Side-chain replacements in a minibinder against a DUF386 protein

The target was a DUF386 domain-containing protein from the PVC group.

Target sequence: MVTDSLTNAKMYYGLGERIAKALQYLQEHDGTRLPLGKTPIDGDQIFALVQDNTTKPKAEGVWEAHRKYIDVQFVAAGVEQMGWAKVDTLTVKKPYDADADYALFDGSGDFLTVSAGSFTIFFPQDGHIPGVAVNDQPSAVRKIVVKVAVD

Starting binder sequence: QKLKFKNMTKKEFKKLGREVMNKVMDETGKQYSQMYELDDKLDEMYEEYKKNGGEITFEEMKEELEKELQ

All structures and effects on binding described here were computed, not measured.

In the first round, K30->M + Y36->K left the ranking about the same. Y36, in the binder's second helix, had rested on target V62, Y102 and L104, whereas lysine only grazed target E60 and V62. Methionine, in the loop between the binder's first two helices, lay against target Q51. The binder adopted a different pose, so this said little about lysine's fit in the original one. The starting design remained the current lead.

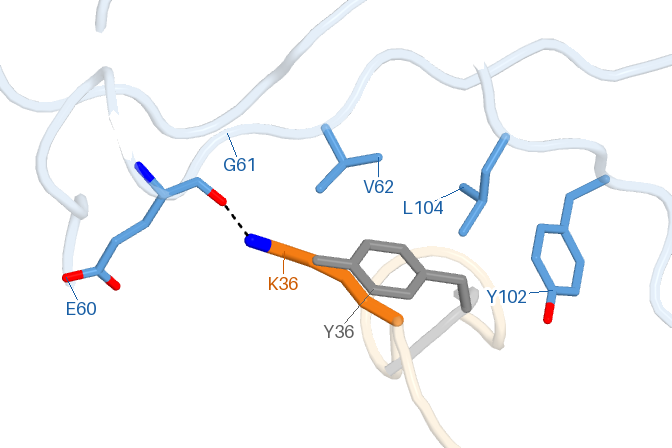
Y36->K, with the old side chain in gray, the new one in orange, and target residues including V62, Y102 and L104 in blue. Only one of the repeated predictions is pictured each time, with dashes for its possible hydrogen bonds; the discussion ignores those that don't recur across predictions.

With Q31->S + Y36->H, predicted affinity was essentially unchanged, and neither replacement was kept. Binder loop position 31 traded packing against target Q51 for a hydrogen bond from its backbone to target N53. Histidine covered the same target residues as tyrosine, suggesting that a smaller ring could serve there.

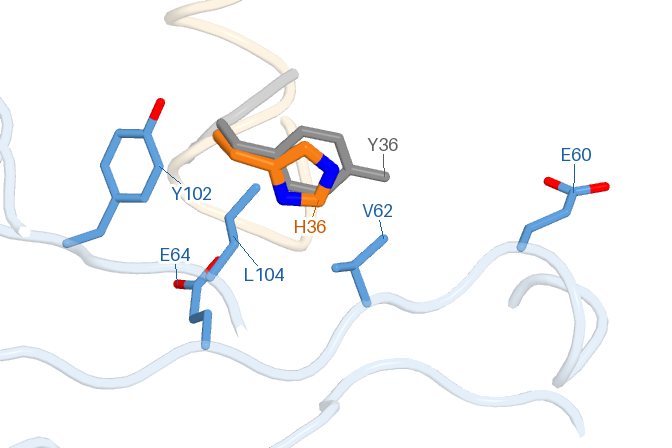
Y36->H beside target V62, Y102 and L104.

The first-helix pair M25->Y + D26->V ranked lower. Tyrosine extended methionine's contact with target G37 to V50 and Q51, but valine could not reproduce aspartate's hydrogen bond to the target K38 backbone. The backbone hydrogen bond between binder G29 and target D52 also disappeared. These losses may have outweighed the added packing.

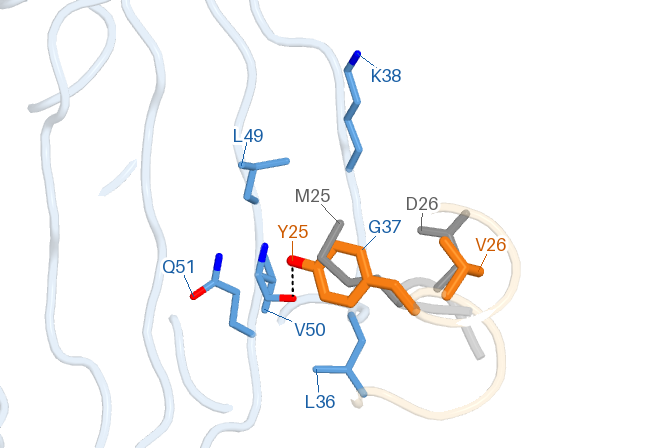
M25->Y + D26->V near target G37, K38, V50 and Q51.

G29->P + K30->Q was predicted to weaken binding. Proline, which lacks an amide hydrogen and restricts the backbone, met target L36 instead of bonding to D52, while glutamine found no lasting partner. The pose shifted, and binder D26 and Q34 lost their hydrogen bonds to the target backbone, possibly because the loop needed glycine's flexibility.

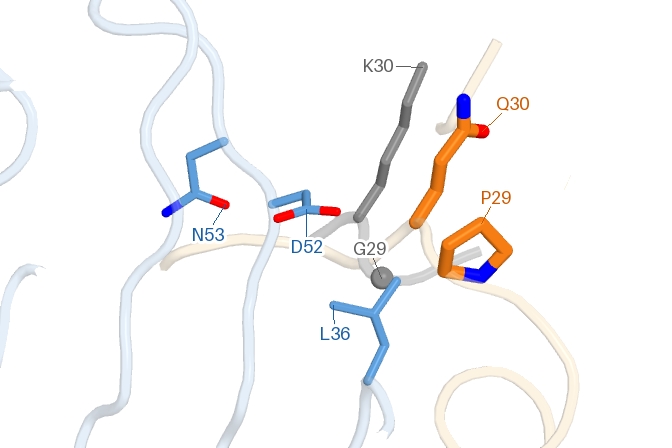
G29->P + K30->Q with target L36, D52 and N53.

The loop replacement S33->Q had a neutral predicted effect and was not retained. Serine had leaned on target K56; the longer glutamine reached target N53 and hydrogen-bonded to the T54 backbone. Binder Q31 also gained a hydrogen bond to target Q51, but these additions brought no evident advantage.

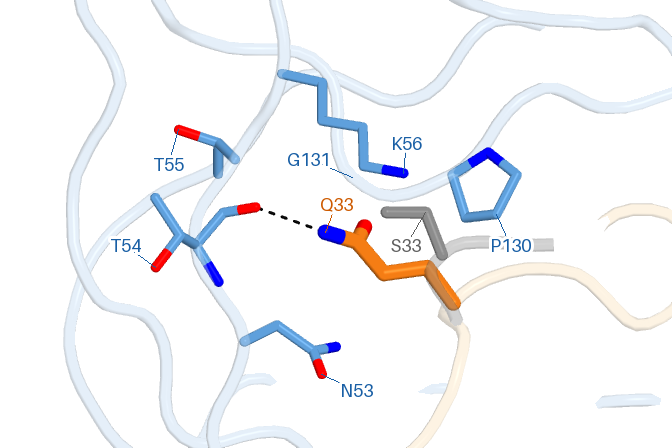
S33->Q among target N53, T54 and K56.

The modelled interaction got weaker with M25->H + Q34->L. Binder loop residue Q34 had hydrogen-bonded to the target V62 backbone while lying against E64 and P130. Leucine, lacking a polar tip, lost that bond and most of the packing. Histidine bonded to the target G37 backbone, but the binder shifted, giving up hydrogen bonds to target K38 and D52 and a salt bridge to K94.

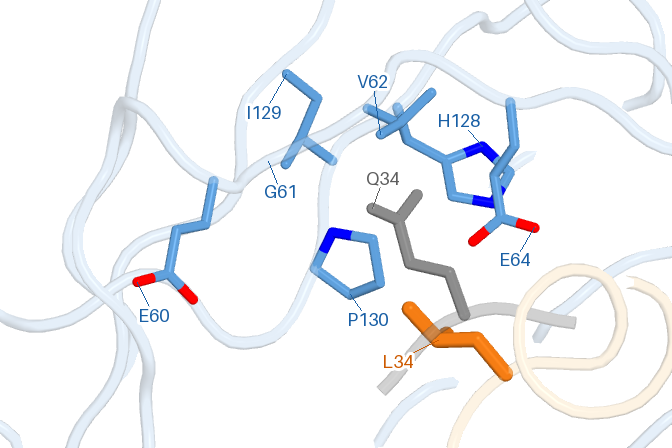
Q34->L beside target V62, E64 and P130.

N22->D + Y36->H ranked higher and became the current lead. In the binder's first helix, asparagine had only brushed target K38, whereas the negatively charged aspartate formed a salt bridge with it. Histidine preserved the packing on target V62, Y102 and L104. The new charge pair was a plausible explanation, although neither replacement was tested alone.

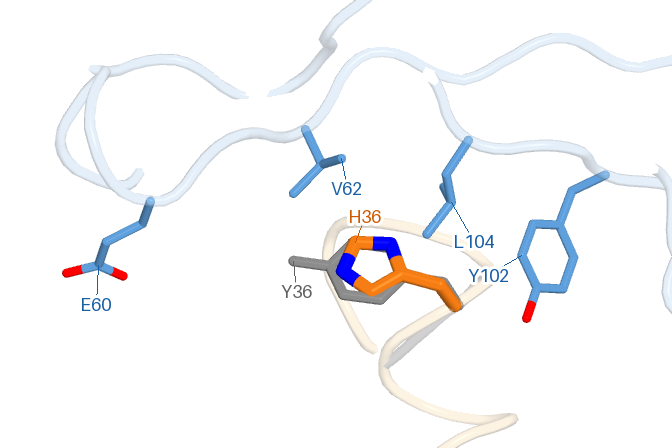
Y36->H against target V62, Y102 and L104.

For R18->E + M35->Q, the predicted effect was negative. Position 18, in the binder's first helix, skimmed target D99 with either charge. In the second helix, glutamine exchanged methionine's packing on target Y102 for hydrogen bonds to target E64, H66, A100, D101 and K147. Those bonds may not have repaid the cost of stripping water from polar groups, though the charge reversal could also have mattered.

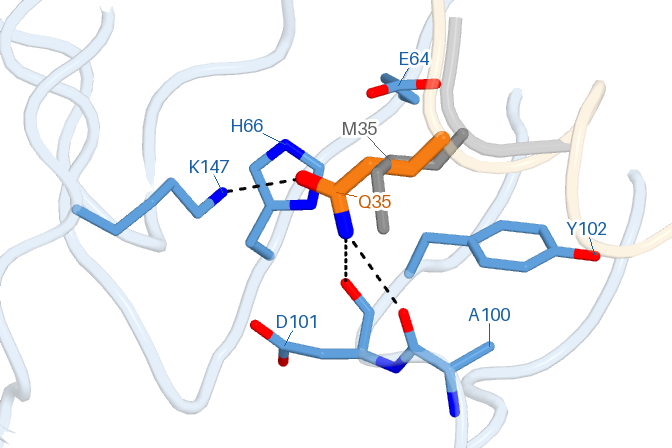
M35->Q among target E64, H66, Y102 and K147.

Predicted affinity was far lower with M25->T + H36->M. Binder M25 had spanned target G37, K38 and L49, but the short threonine reached only G37. Methionine at binder position 36 kept histidine's partners without offering a flat ring. Reduced reach, altered shape or both could have been responsible.

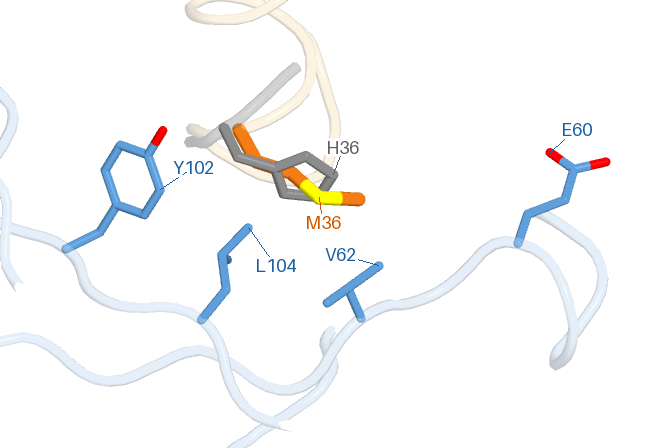
H36->M beside target V62, Y102 and L104.

K30->G + H36->G ranked far below the current lead. Binder position 30 lost its hydrogen bond to the target D52 backbone, and position 36 had no side chain left to cover target V62, Y102 and L104. The glycines may also have loosened the loop and helix.

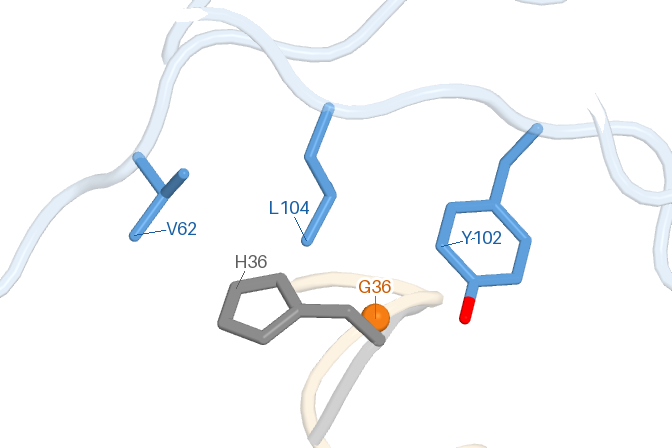
H36->G with target V62, Y102 and L104.

D22->E + E37->Y was predicted to weaken binding. The longer glutamate maintained the salt bridge to target K38. In the binder's second helix, tyrosine replaced a marginal contact with target K56 by a hydrogen bond to the target E60 backbone. Binder K11 lost its salt bridge to target D99, but the contacts offered no clear cause.

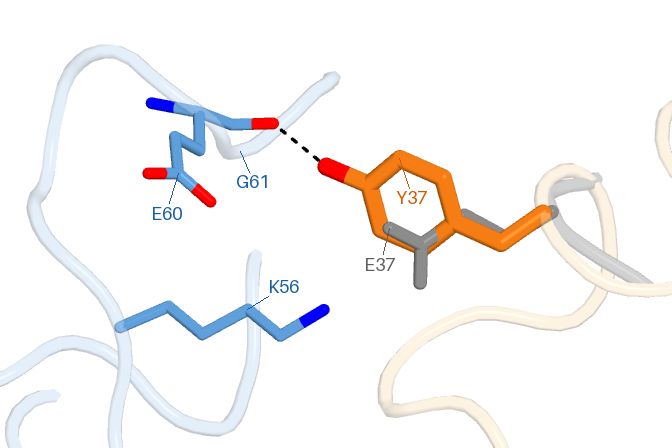
E37->Y near target K56, E60 and G61.

With M25->L + M35->A, the modelled interaction got stronger, and both replacements joined the current lead. Leucine fitted against target G37, L49 and Q51, where methionine had met G37, K38 and L49. Alanine still touched target Y102, and its backbone hydrogen-bonded to target E64. Compact nonpolar side chains may have allowed a closer fit, despite the loss of binder K11's salt bridge and of a hydrogen bond from binder Q34 to target E64.

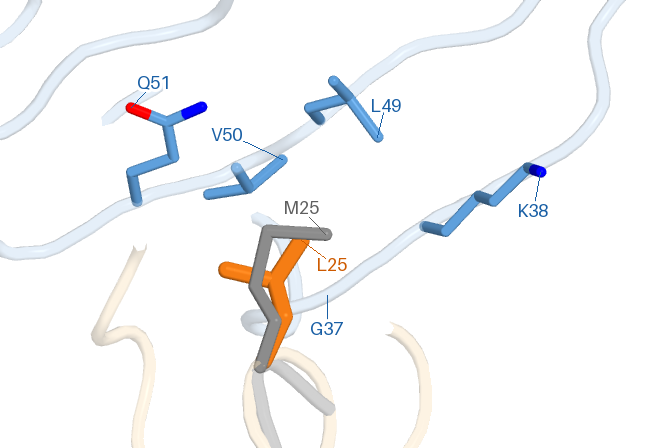
M25->L among target G37, K38, L49 and Q51.

G29->Y + Q34->R had a strongly negative predicted effect. Tyrosine lay on target L36 without glycine's backbone bond to D52. Arginine found the backbones of target E60 and P130 instead of V62, but placed its positive charge near target K56, a likely repulsion. Binder L25 also lost its packing, so the disturbance extended beyond the loop.

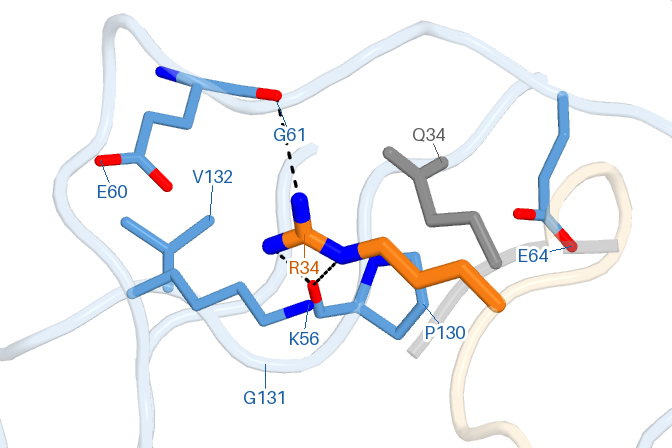
Q34->R near target K56, E60 and P130.

H36->F + Q70->N ranked level with the current lead and was set aside. Phenylalanine covered target V62, Y102 and L104 as histidine had, suggesting that ring shape mattered more than polarity. At the binder's C-terminus, only a faint contact with target T54 was lost.

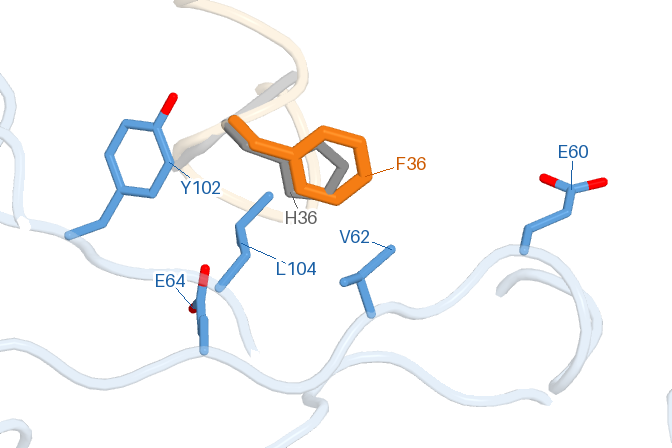
H36->F against target V62, Y102 and L104.

Y32->F was predicted to strengthen binding and was carried into the current lead. Neither ring at this binder loop position made a persistent contact with the target, so the contacts did not explain the gain. Removing the hydroxyl may have influenced the loop's own conformation.

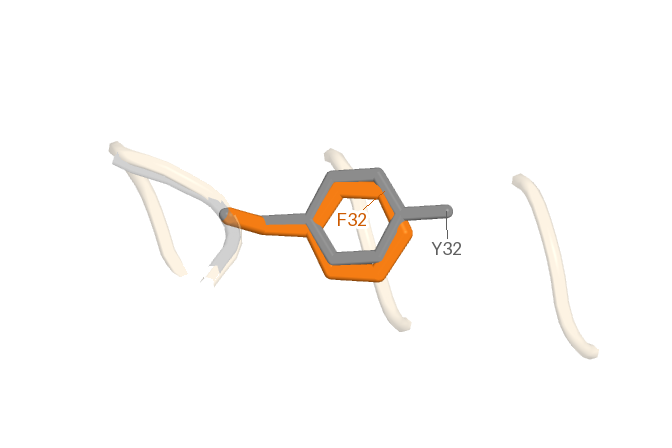
Y32->F, with no target residue near enough to be drawn.

H36->L ranked far lower. Histidine had sat on target V62, Y102 and L104, whereas the leucine variant could not be placed reliably on the target. Because this replacement came alone, it suggested that hydrophobicity was insufficient here and that a branched side chain substituted poorly for a ring.

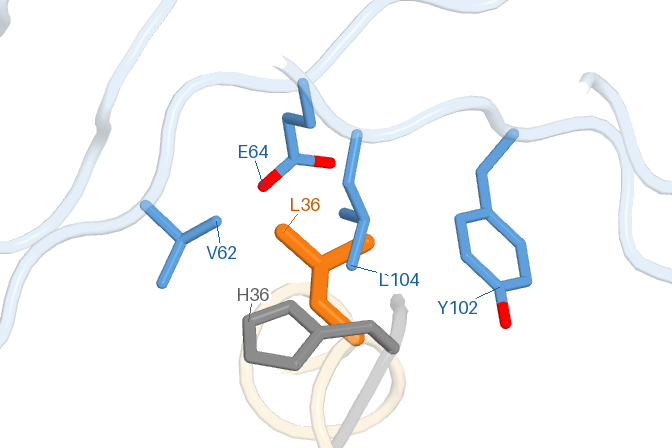
H36->L with target V62, Y102 and L104.

The modelled interaction became much weaker with G29->F + Q34->H. Phenylalanine met target L36 at the expense of the D52 backbone bond, and histidine retained target P130 but lost the bond to V62. As the pose shifted, binder D22 lost its salt bridge and binder L25 left target L49 and Q51. Disturbing the loop again appeared to unseat the first helix.

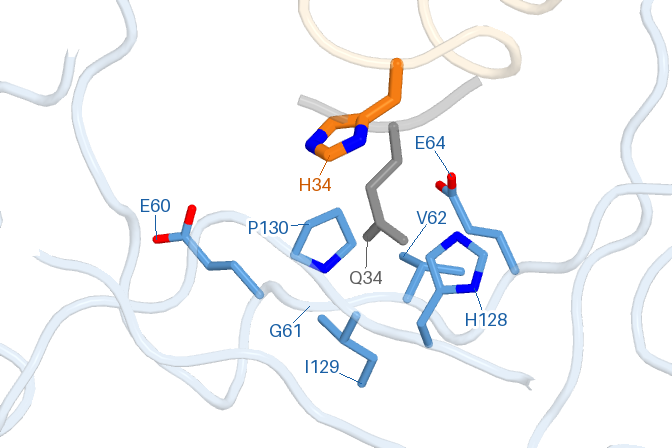
Q34->H beside target V62, E64 and P130.

The best design overall carried N22->D + M25->L + Y32->F + M35->A + Y36->H. It ranked far higher than the start, and its interface was predicted with confidence.

Final binder sequence: QKLKFKNMTKKEFKKLGREVMDKVLDETGKQFSQAHELDDKLDEMYEEYKKNGGEITFEEMKEELEKELQ

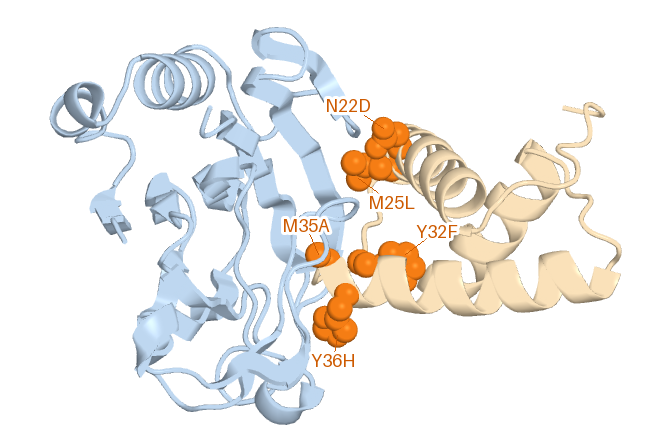
The whole final complex, with the target in pale blue, the binder in pale orange, and side chains that differ from the start as orange spheres.

In the binder's first helix, the predictions favored D22 paired with target K38, D26 bonded to that lysine's backbone, and a nonpolar L25 against target G37, L49 and Q51. In the loop, they favored phenylalanine at 32, with G29 and Q34 hydrogen-bonded to the backbones of target D52 and V62, respectively. Every design that replaced G29 or Q34 ranked lower, although neither was changed alone.

In the binder's second helix, the predictions favored a small A35 beside target Y102 and an aromatic ring at 36 over target V62, Y102 and L104. The binder's acidic E37 and D39 paired with target K56 and K94. The choices to avoid were leucine at binder position 36 and, on the less certain evidence of paired replacements, methionine or glycine at 36, proline or bulky rings at 29, a positive charge at 34, and threonine or rings at 25. Extra hydrogen bonds alone were no assurance of higher predicted affinity.